Nanobody mutations against a DUF4375 protein

The target is a DUF4375 domain-containing protein from Burkholderiales: MNSELETWILEVGDLVIQRQADGGVSALSEPERAIYRMWLIDYAVRNSGSFGPLEDMDSTALADLATFARDARLLGLASWLALSSDEEAFCATYHDRFDEGCAELKAFYEGSGAQTGS

The starting nanobody, numbered sequentially along its chain: EVQLVESGGGVVQPGRSLRLSCAASGFTIRAFTMSWVRQAPGKGLEWIGDIDFGGTTYYNPSLKSLVTISRDDSTNTLYLQMNSLRAEDTAIYYCAKFNPFFGRYFSLWGKGTLVTVSS

In silico complex, binder last:
């Protein structure tokens, strides 16, 4: 993961997690919800190597993120999330595919929230 | 503003105990994984342990019998209890907030507090 992408995901991750802690998922925009769900999946896979933790945190996180990725035409992320029906295959590809997904999310987030003067 | 401020360092005799505090402002520590890390003179950073947002603690195996991490969510404060201190425990001690991703990168560091174990 390059330094610009890493800086972005770390900064937006902090913001999104704090915003969710303050006001729940309803306080998040759709791109922010996608980032939040990426975090939940990262936590589950990193800590347990499985989707088990997601049942307690957000049981629809994978499906909702996959729907978002397809609707937003994030093809790398969508194709990776399609592997989630095979948990072992998904977790085996995690470190390479997660970085690709973050890059697609960054491009989408910046494009969907593009503002003059940034 | 978002910051971490460590305190409780100082000069202690070998065999004694010491508790360090880390006051957080500008964010909620229970929402993130928090860590203690130290750096002895002339050496690299050494991970001591973490407490995750669920309250589960993880320790460096070489230190786990000597240290305890806790937090007080009502005061937004992280603690490190250290026991049976030795000269090799002389270091600057930092608290840090993990980034929300990857679990190994810190997004925020404190200024550090110096612990000197004088034989």
């Amino acid at each position: 993961m390059n330094s610009e992408l890493e800086t972005w995901i770390l900064e937006v991750g902090d913001l999104v997690i704090q915003r969710q802690a303050d006001g729940g998922v309803s306080a998040l925009s759709e791109p922010e919800r996608a980032i939040y769900r990426m975090w939940l999946i990262d936590y589950a896979v990193r800590n347990s190597g499985s989707f088990g933790p997601l049942e307690d945190m957000d049981s629809t996180a994978l499906a909702d993120l996959a729907t978002f990725a397809r609707d937003a035409r994030l093809l790398g992320l969508a194709s990776w999330l399609a592997l989630s029906s095979d948990e072992e295959a998904f977790c085996a590809t995690y470190h390479d595919r997660f970085d690709e997904g973050c890059a697609e999310l960054k491009a989408f987030y910046e494009g969907s929230g593009a503002q003059t003067g940034s | 503003e978002v910051q971490l401020v460590e305190s409780g360092g100082g000069v202690v005799q070998p065999g004694r105990s010491l508790r360090l505090s880390c006051a957080a402002s500008g964010f909620t520590i229970r929402a993130f994984t928090m860590s203690w890390v130290r750096q002895a003179p002339g050496k690299g950073l050494e991970w001591i342990g973490d407490i995750d947002f669920g309250g589960t603690t993880y320790y460096n195996p070489s230190l786990k019998s000597l240290v305890t991490i806790s937090r007080d969510d009502s005061t937004n404060t992280l603690y490190l209890q250290m026991n049976s201190l030795r000269a090799e425990d002389t270091a600057i001690y930092y608290c840090a907030k993990f980034n929300p991703f990857f679990g190994r990168y810190f997004s925020l560091w404190g200024k550090g507090t110096l612990v000197t174990v004088s034989s």

All structures and binding effects described here are computed predictions; none were measured.

The first round makes A31G in the binder's CDR1, and the variant is predicted to bind more weakly than the start. Alanine only grazes target I17 and A21, yet with glycine the binder cannot be placed reliably. Losing the methyl group may remove a small foothold or loosen the loop.

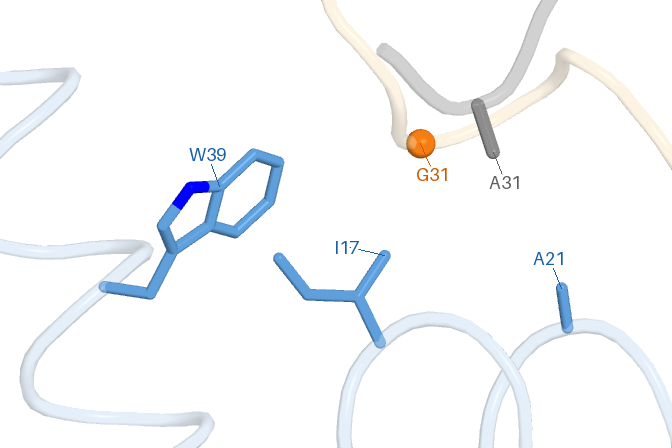
A31G beside target I17, A21 and W39, with the old side chain gray, the new one orange and target residues blue. In every panel, a dashed line is a polar contact in that particular model; only those that persist from model to model count as bonds in the text.

Round two combines F27S and F32L in CDR1 with Y105K in CDR3, and is inferior to the start by the score. Binder F32 rests against target D14 and I17, while F27 and Y105 merely brush target Q18 and E6, respectively. The variant's binding geometry is uncertain. Three aromatic rings disappear together, so no single mutation can be blamed.

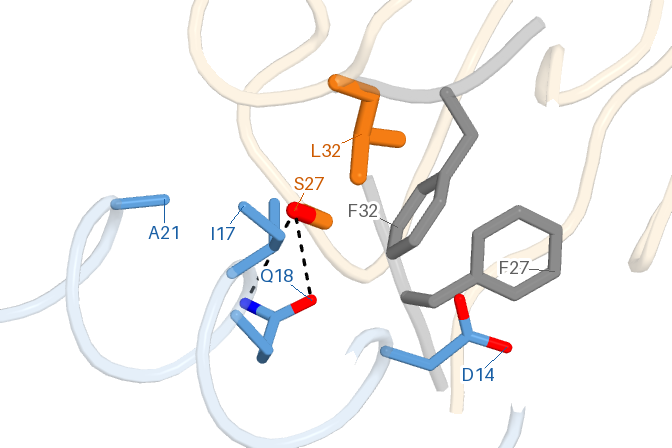
F32L and F27S near target D14, I17, Q18 and A21.

Next, P100I in CDR3 gives weaker predicted binding, leaving the start as the current lead. The proline nestles against target G13, D14, I17 and W39, and its backbone hydrogen-bonds to that tryptophan. Isoleucine yields no trustworthy complex, perhaps because its branched side chain is too bulky so close to the target's helices.

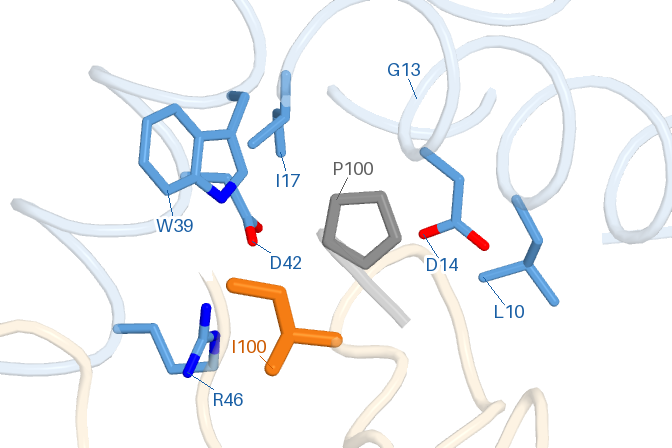
P100I laid onto the earlier design's pose, among target G13, D14, I17 and W39.

Round four tries Y105K alone and scores about the same as the current lead. Lysine turns a glancing contact with target E6 into a salt bridge. Such pairs often gain little, since both charges must give up some contact with water. The mutation is not kept.

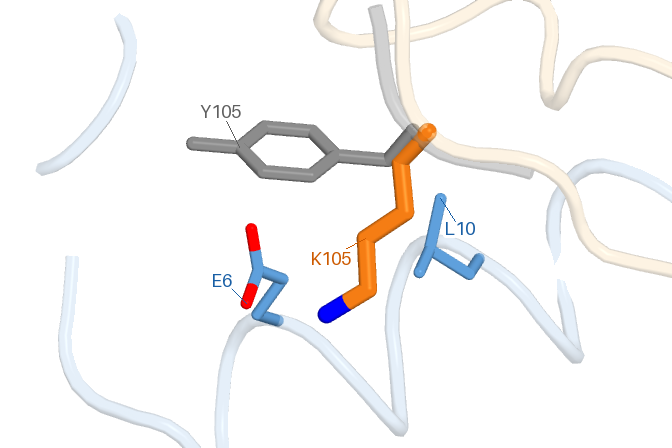
Y105K with target E6 and L10.

With G54L in CDR2, the binder is predicted to bind far more tightly and becomes the current lead. Glycine makes no lasting contact, whereas leucine lies against target M57. Its neighbors gain too: binder D52 now packs against target Y43, and binder F53 reaches target L40. Leucine probably helps by both covering a hydrophobic patch and seating the loop.

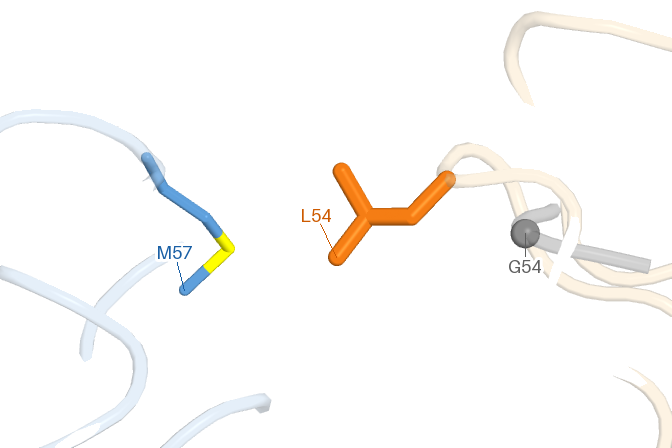
G54L next to target M57.

Round six, D52N in the same loop, is inferior by the score. Asparagine keeps the hydrogen bond to target Y43 but no longer packs against it. The two side chains are nearly the same size, so aspartate's charge may make it the better partner for the tyrosine hydroxyl.

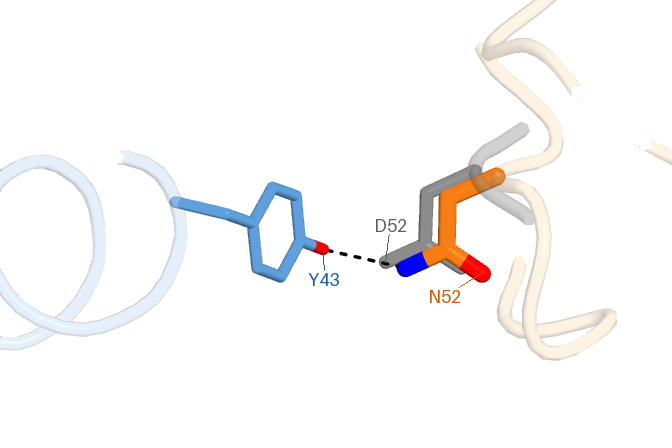
D52N next to target Y43.

Round seven brings L54W in CDR2 together with N99V and F102W in CDR3, and predicted binding is far weaker. In the current lead, L54 covers target M57 and N99 meets target L10. Binder F102 contacts target M1, E6, I9, L10 and F98, with a backbone hydrogen bond to target D42. No dependable arrangement emerges for the variant. Two tryptophans may crowd the interface, but their effects cannot be separated from the valine's.

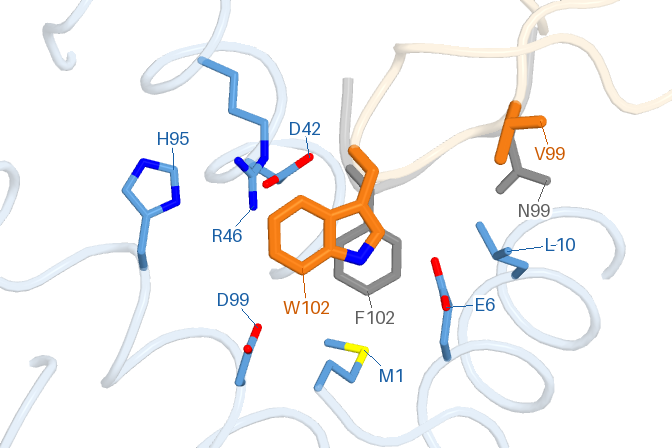
F102W and N99V amid target M1, E6, L10, D42 and R46.

R30S, in CDR1, leaves the score essentially unchanged and is not carried forward. Neither arginine nor serine engages the target consistently, which probably explains the tolerance. Elsewhere, binder P100 trades packing against target W39 for target L10.

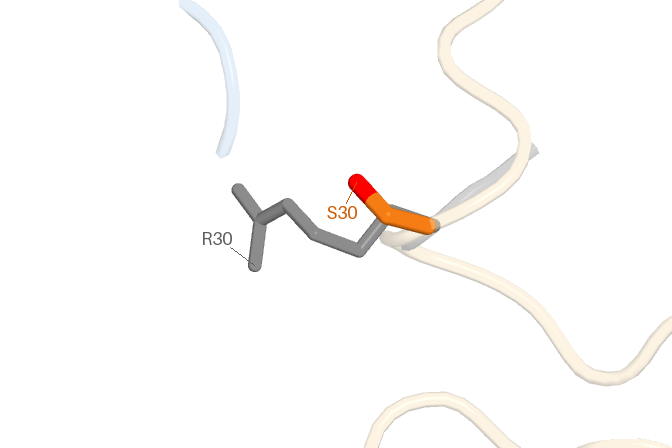
R30S, with no target residue close enough to be drawn.

In round nine, the CDR2 variant F53Y is predicted to bind far more weakly. Phenylalanine sits among target W39, L40, Y43 and M57, and tyrosine keeps all but L40. Meanwhile, binder F102 leaves target E6 and binder Y105 picks up target L10. These shifts seem modest for so large a drop, but a hydroxyl may be costly to bury in this largely nonpolar pocket.

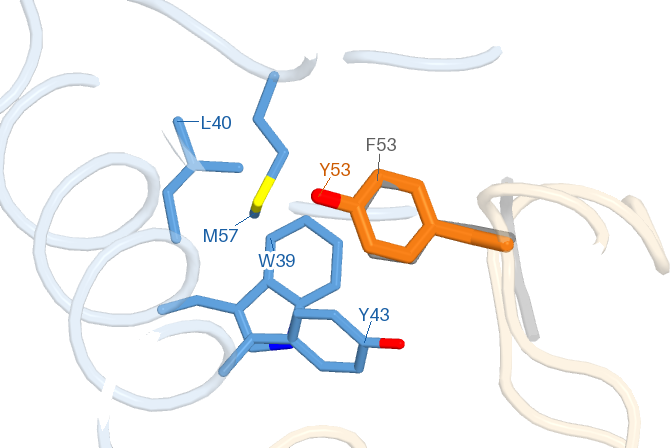
F53Y among target W39, L40, Y43 and M57.

G103I in CDR3 comes out about level with the current lead, which stays. Glycine skims target R46, while isoleucine leans on target E6 and L10. However, binder F102 loses target E6 and I9, and binder P100 shifts its packing from target W39 to L10. The gains and losses may simply cancel.

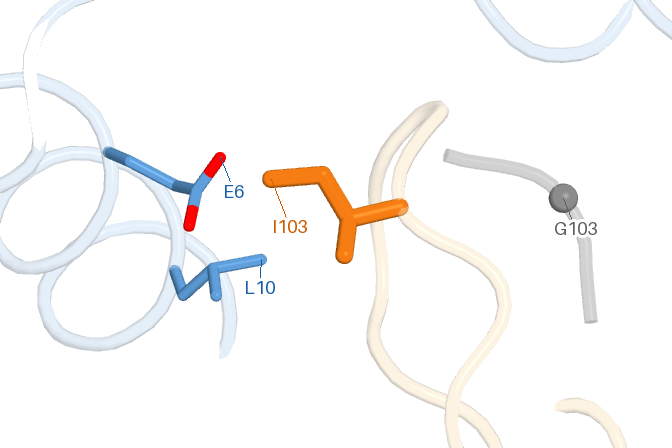
G103I by target E6 and L10, with the old binder laid onto the new pose.

Round eleven, F53L in CDR2, is far inferior by the score. Leucine still reaches target W39 and M57 but loses target L40 and Y43. Read alongside F53Y, this suggests that being hydrophobic is not enough: the pocket seems to need a broad, flat ring without a polar tip.

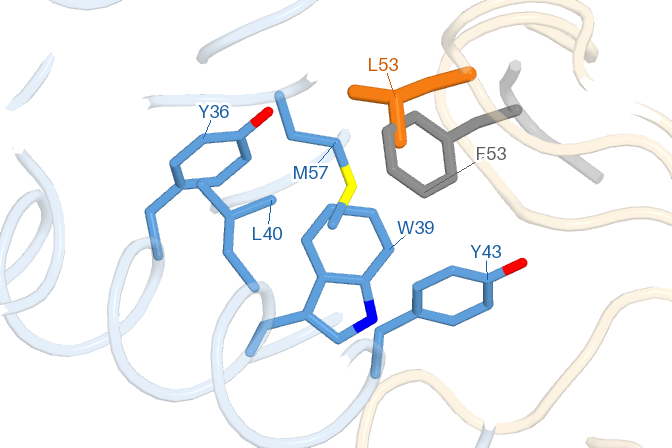
F53L among target Y36, W39, L40, Y43 and M57.

With F102P in CDR3, predicted binding weakens. Of phenylalanine's wide footprint, proline retains only target F98. The backbone hydrogen bond to target D42 also goes, as expected for a residue with no amide hydrogen. Binder P100 stops packing against target W39, and a new hydrogen bond from binder R104 to target N47 apparently cannot compensate.

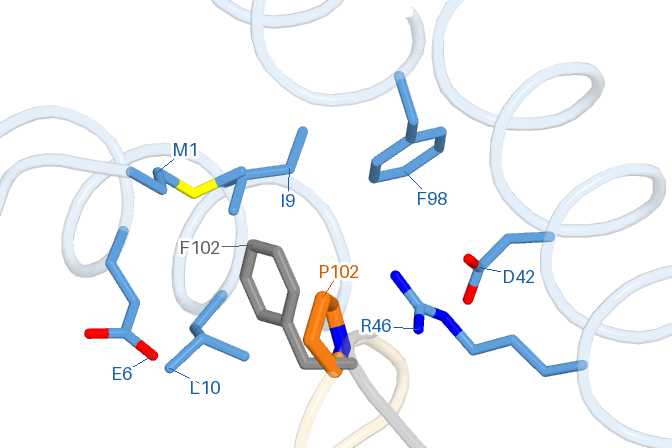
F102P near target I9, L10, D42 and F98.

At the same position, F102Y makes no appreciable difference to the score and is not adopted. Tyrosine preserves the backbone bond to target D42 and the packing against target M1, I9 and F98. It exchanges target E6 and L10 for contact with target R46 and a hydrogen bond to target D99. Unlike the pocket around binder F53, this site appears to offer a hydroxyl a partner.

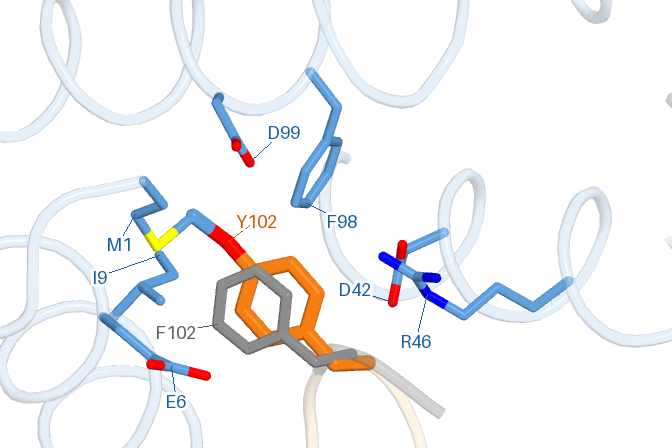
F102Y near target I9, D42, R46, F98 and D99.

Round fourteen introduces T28S in CDR1, and the variant is predicted to bind more weakly. Both residues hydrogen-bond to target Q18 through backbone and side chain, so the contacts do not explain the result. Threonine's methyl group might help hold the local shape.

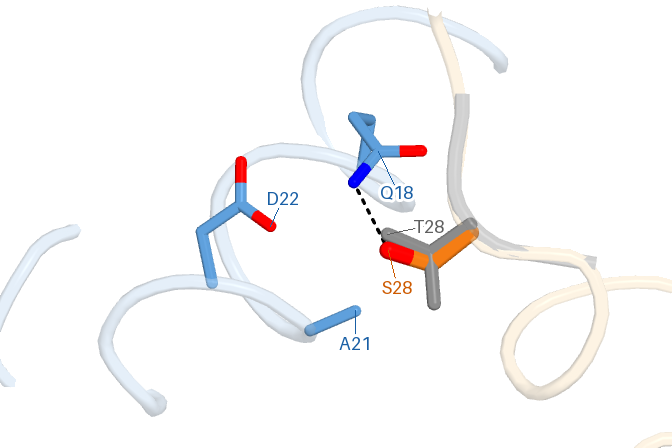
T28S beside target Q18, A21 and D22.

Round fifteen joins A31W in CDR1 with F102H and S107K in CDR3; the combination is superior by the score and becomes the current lead. Tryptophan spreads over target Q20, A21 and W39, where alanine made only faint contact. Histidine gives up phenylalanine's hydrophobic contacts, instead hydrogen-bonding to target D42 and N47 and resting against target R46. Binder position 107 stays peripheral, moving from the edge of target D14 to that of E11. Elsewhere, binder L54 gains target Y43, and binder P100 loses its hold on target W39. This round alone cannot divide the credit among the three mutations.

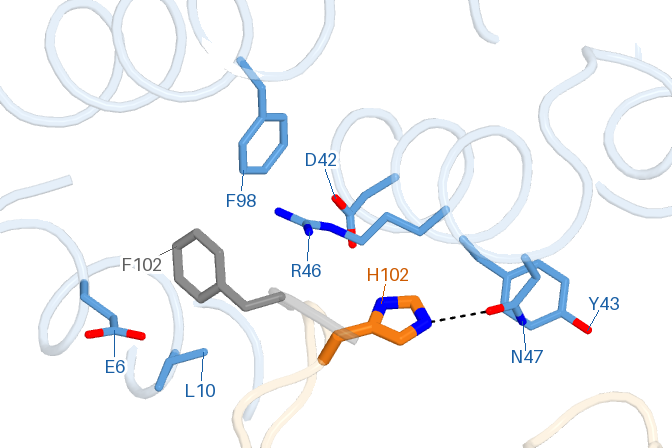
F102H among target D42, Y43, R46, N47 and F98.

F32Y, in CDR1, is predicted to bind far more weakly. Phenylalanine lies across target D14, I17 and Q18, while tyrosine packs only against I17 and hydrogen-bonds to D14. Binder H102 also loses its bonds to target D42 and N47. Accommodating the hydroxyl may shift the whole binder, costing more than the new bond supplies.

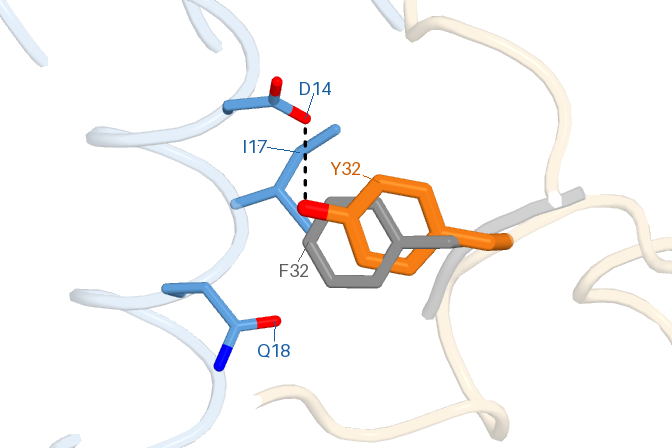
F32Y beside target D14, I17 and Q18.

Round seventeen makes P100A in CDR3, which is predicted to bind more tightly and takes over as the current lead. Proline was packed against target G13, D14 and I17. Alanine contacts target I17 and W39 and forms backbone hydrogen bonds to target D14 and W39. Binder N99 now packs against and bonds to target D14, and binder F101 gains target G13. In exchange, binder F32, F53 and H102 lose contacts with target Q18, L40 and D42, respectively. Replacing proline frees a backbone amide, but isoleucine offered that too, so alanine's small size probably matters as well, although the two were tried in different leads.

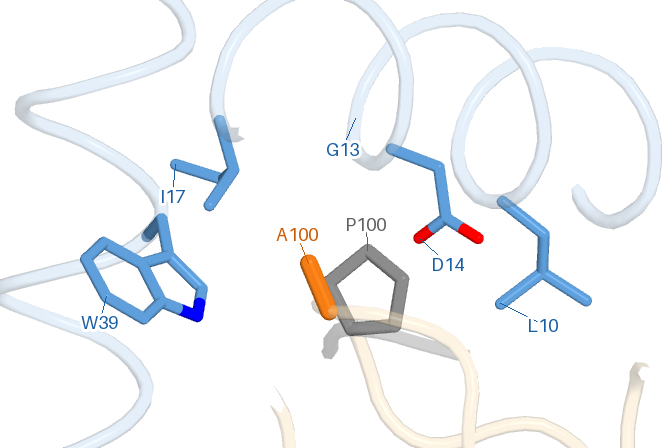
P100A among target L10, G13, D14, I17 and W39.

Round eighteen, W31A in CDR1, is inferior by the score, so tryptophan stays. Its large ring covers target I17, Q20, A21 and W39, a surface alanine hardly reaches. Binder Y58 also loses its hydrogen bond to target N47. Because position 31 changes alone here, the result supports a contribution from the tryptophan in round fifteen.

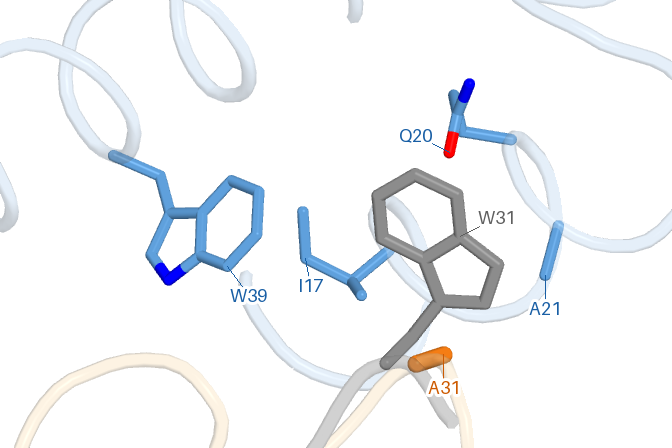
W31A beside target I17, Q20, A21 and W39.

The best design overall comes from round seventeen. It carries A31W, G54L, P100A, F102H and S107K, has a confidently modelled interface, and is predicted to bind far more tightly than the start.

Its sequence is: EVQLVESGGGVVQPGRSLRLSCAASGFTIRWFTMSWVRQAPGKGLEWIGDIDFLGTTYYNPSLKSLVTISRDDSTNTLYLQMNSLRAEDTAIYYCAKFNAFHGRYFKLWGKGTLVTVSS

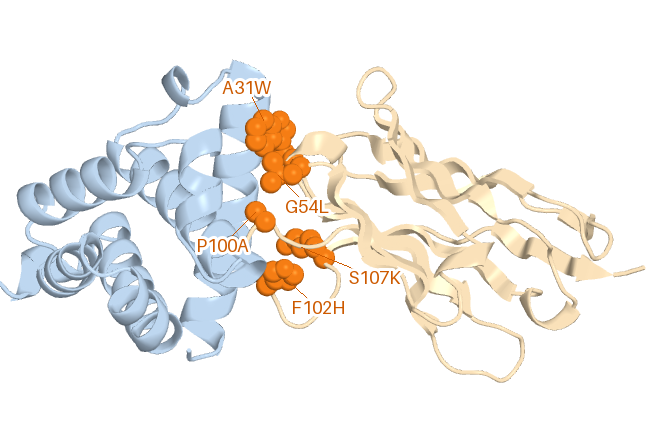
The whole final complex, with the target pale blue, the binder pale orange and side chains that differ from the start as orange spheres.

Against this target, the predictions favor hydrophobic coverage of its helices, supported by well-placed polar contacts. In CDR1, that means tryptophan at 31, phenylalanine at 32 over target D14 and I17, and threonine at 28 bonding to target Q18. In CDR2, they favor aspartate at 52, phenylalanine at 53 and leucine at 54, gathered around target Y43.

In CDR3, they favor a small residue at 100 whose backbone can bond to target D14 and W39. Binder K97 forms a salt bridge with target D14, binder N99 hydrogen-bonds to the same residue, and binder F101 sits among target I9, I35, M38, W39 and F98, though none of these three is varied alone. Binder position 102 accepts phenylalanine or tyrosine, and histidine at least in combination, while the single mutations at 30, 103 and 105 matter little.

The predictions argue against a hydroxyl on the binder's rings at 32 or 53, smaller side chains at 28, 31 or 53, asparagine at 52, isoleucine at 100 and proline at 102. They favor preserving the fit of the central rings over adding an extra hydrogen bond or salt bridge.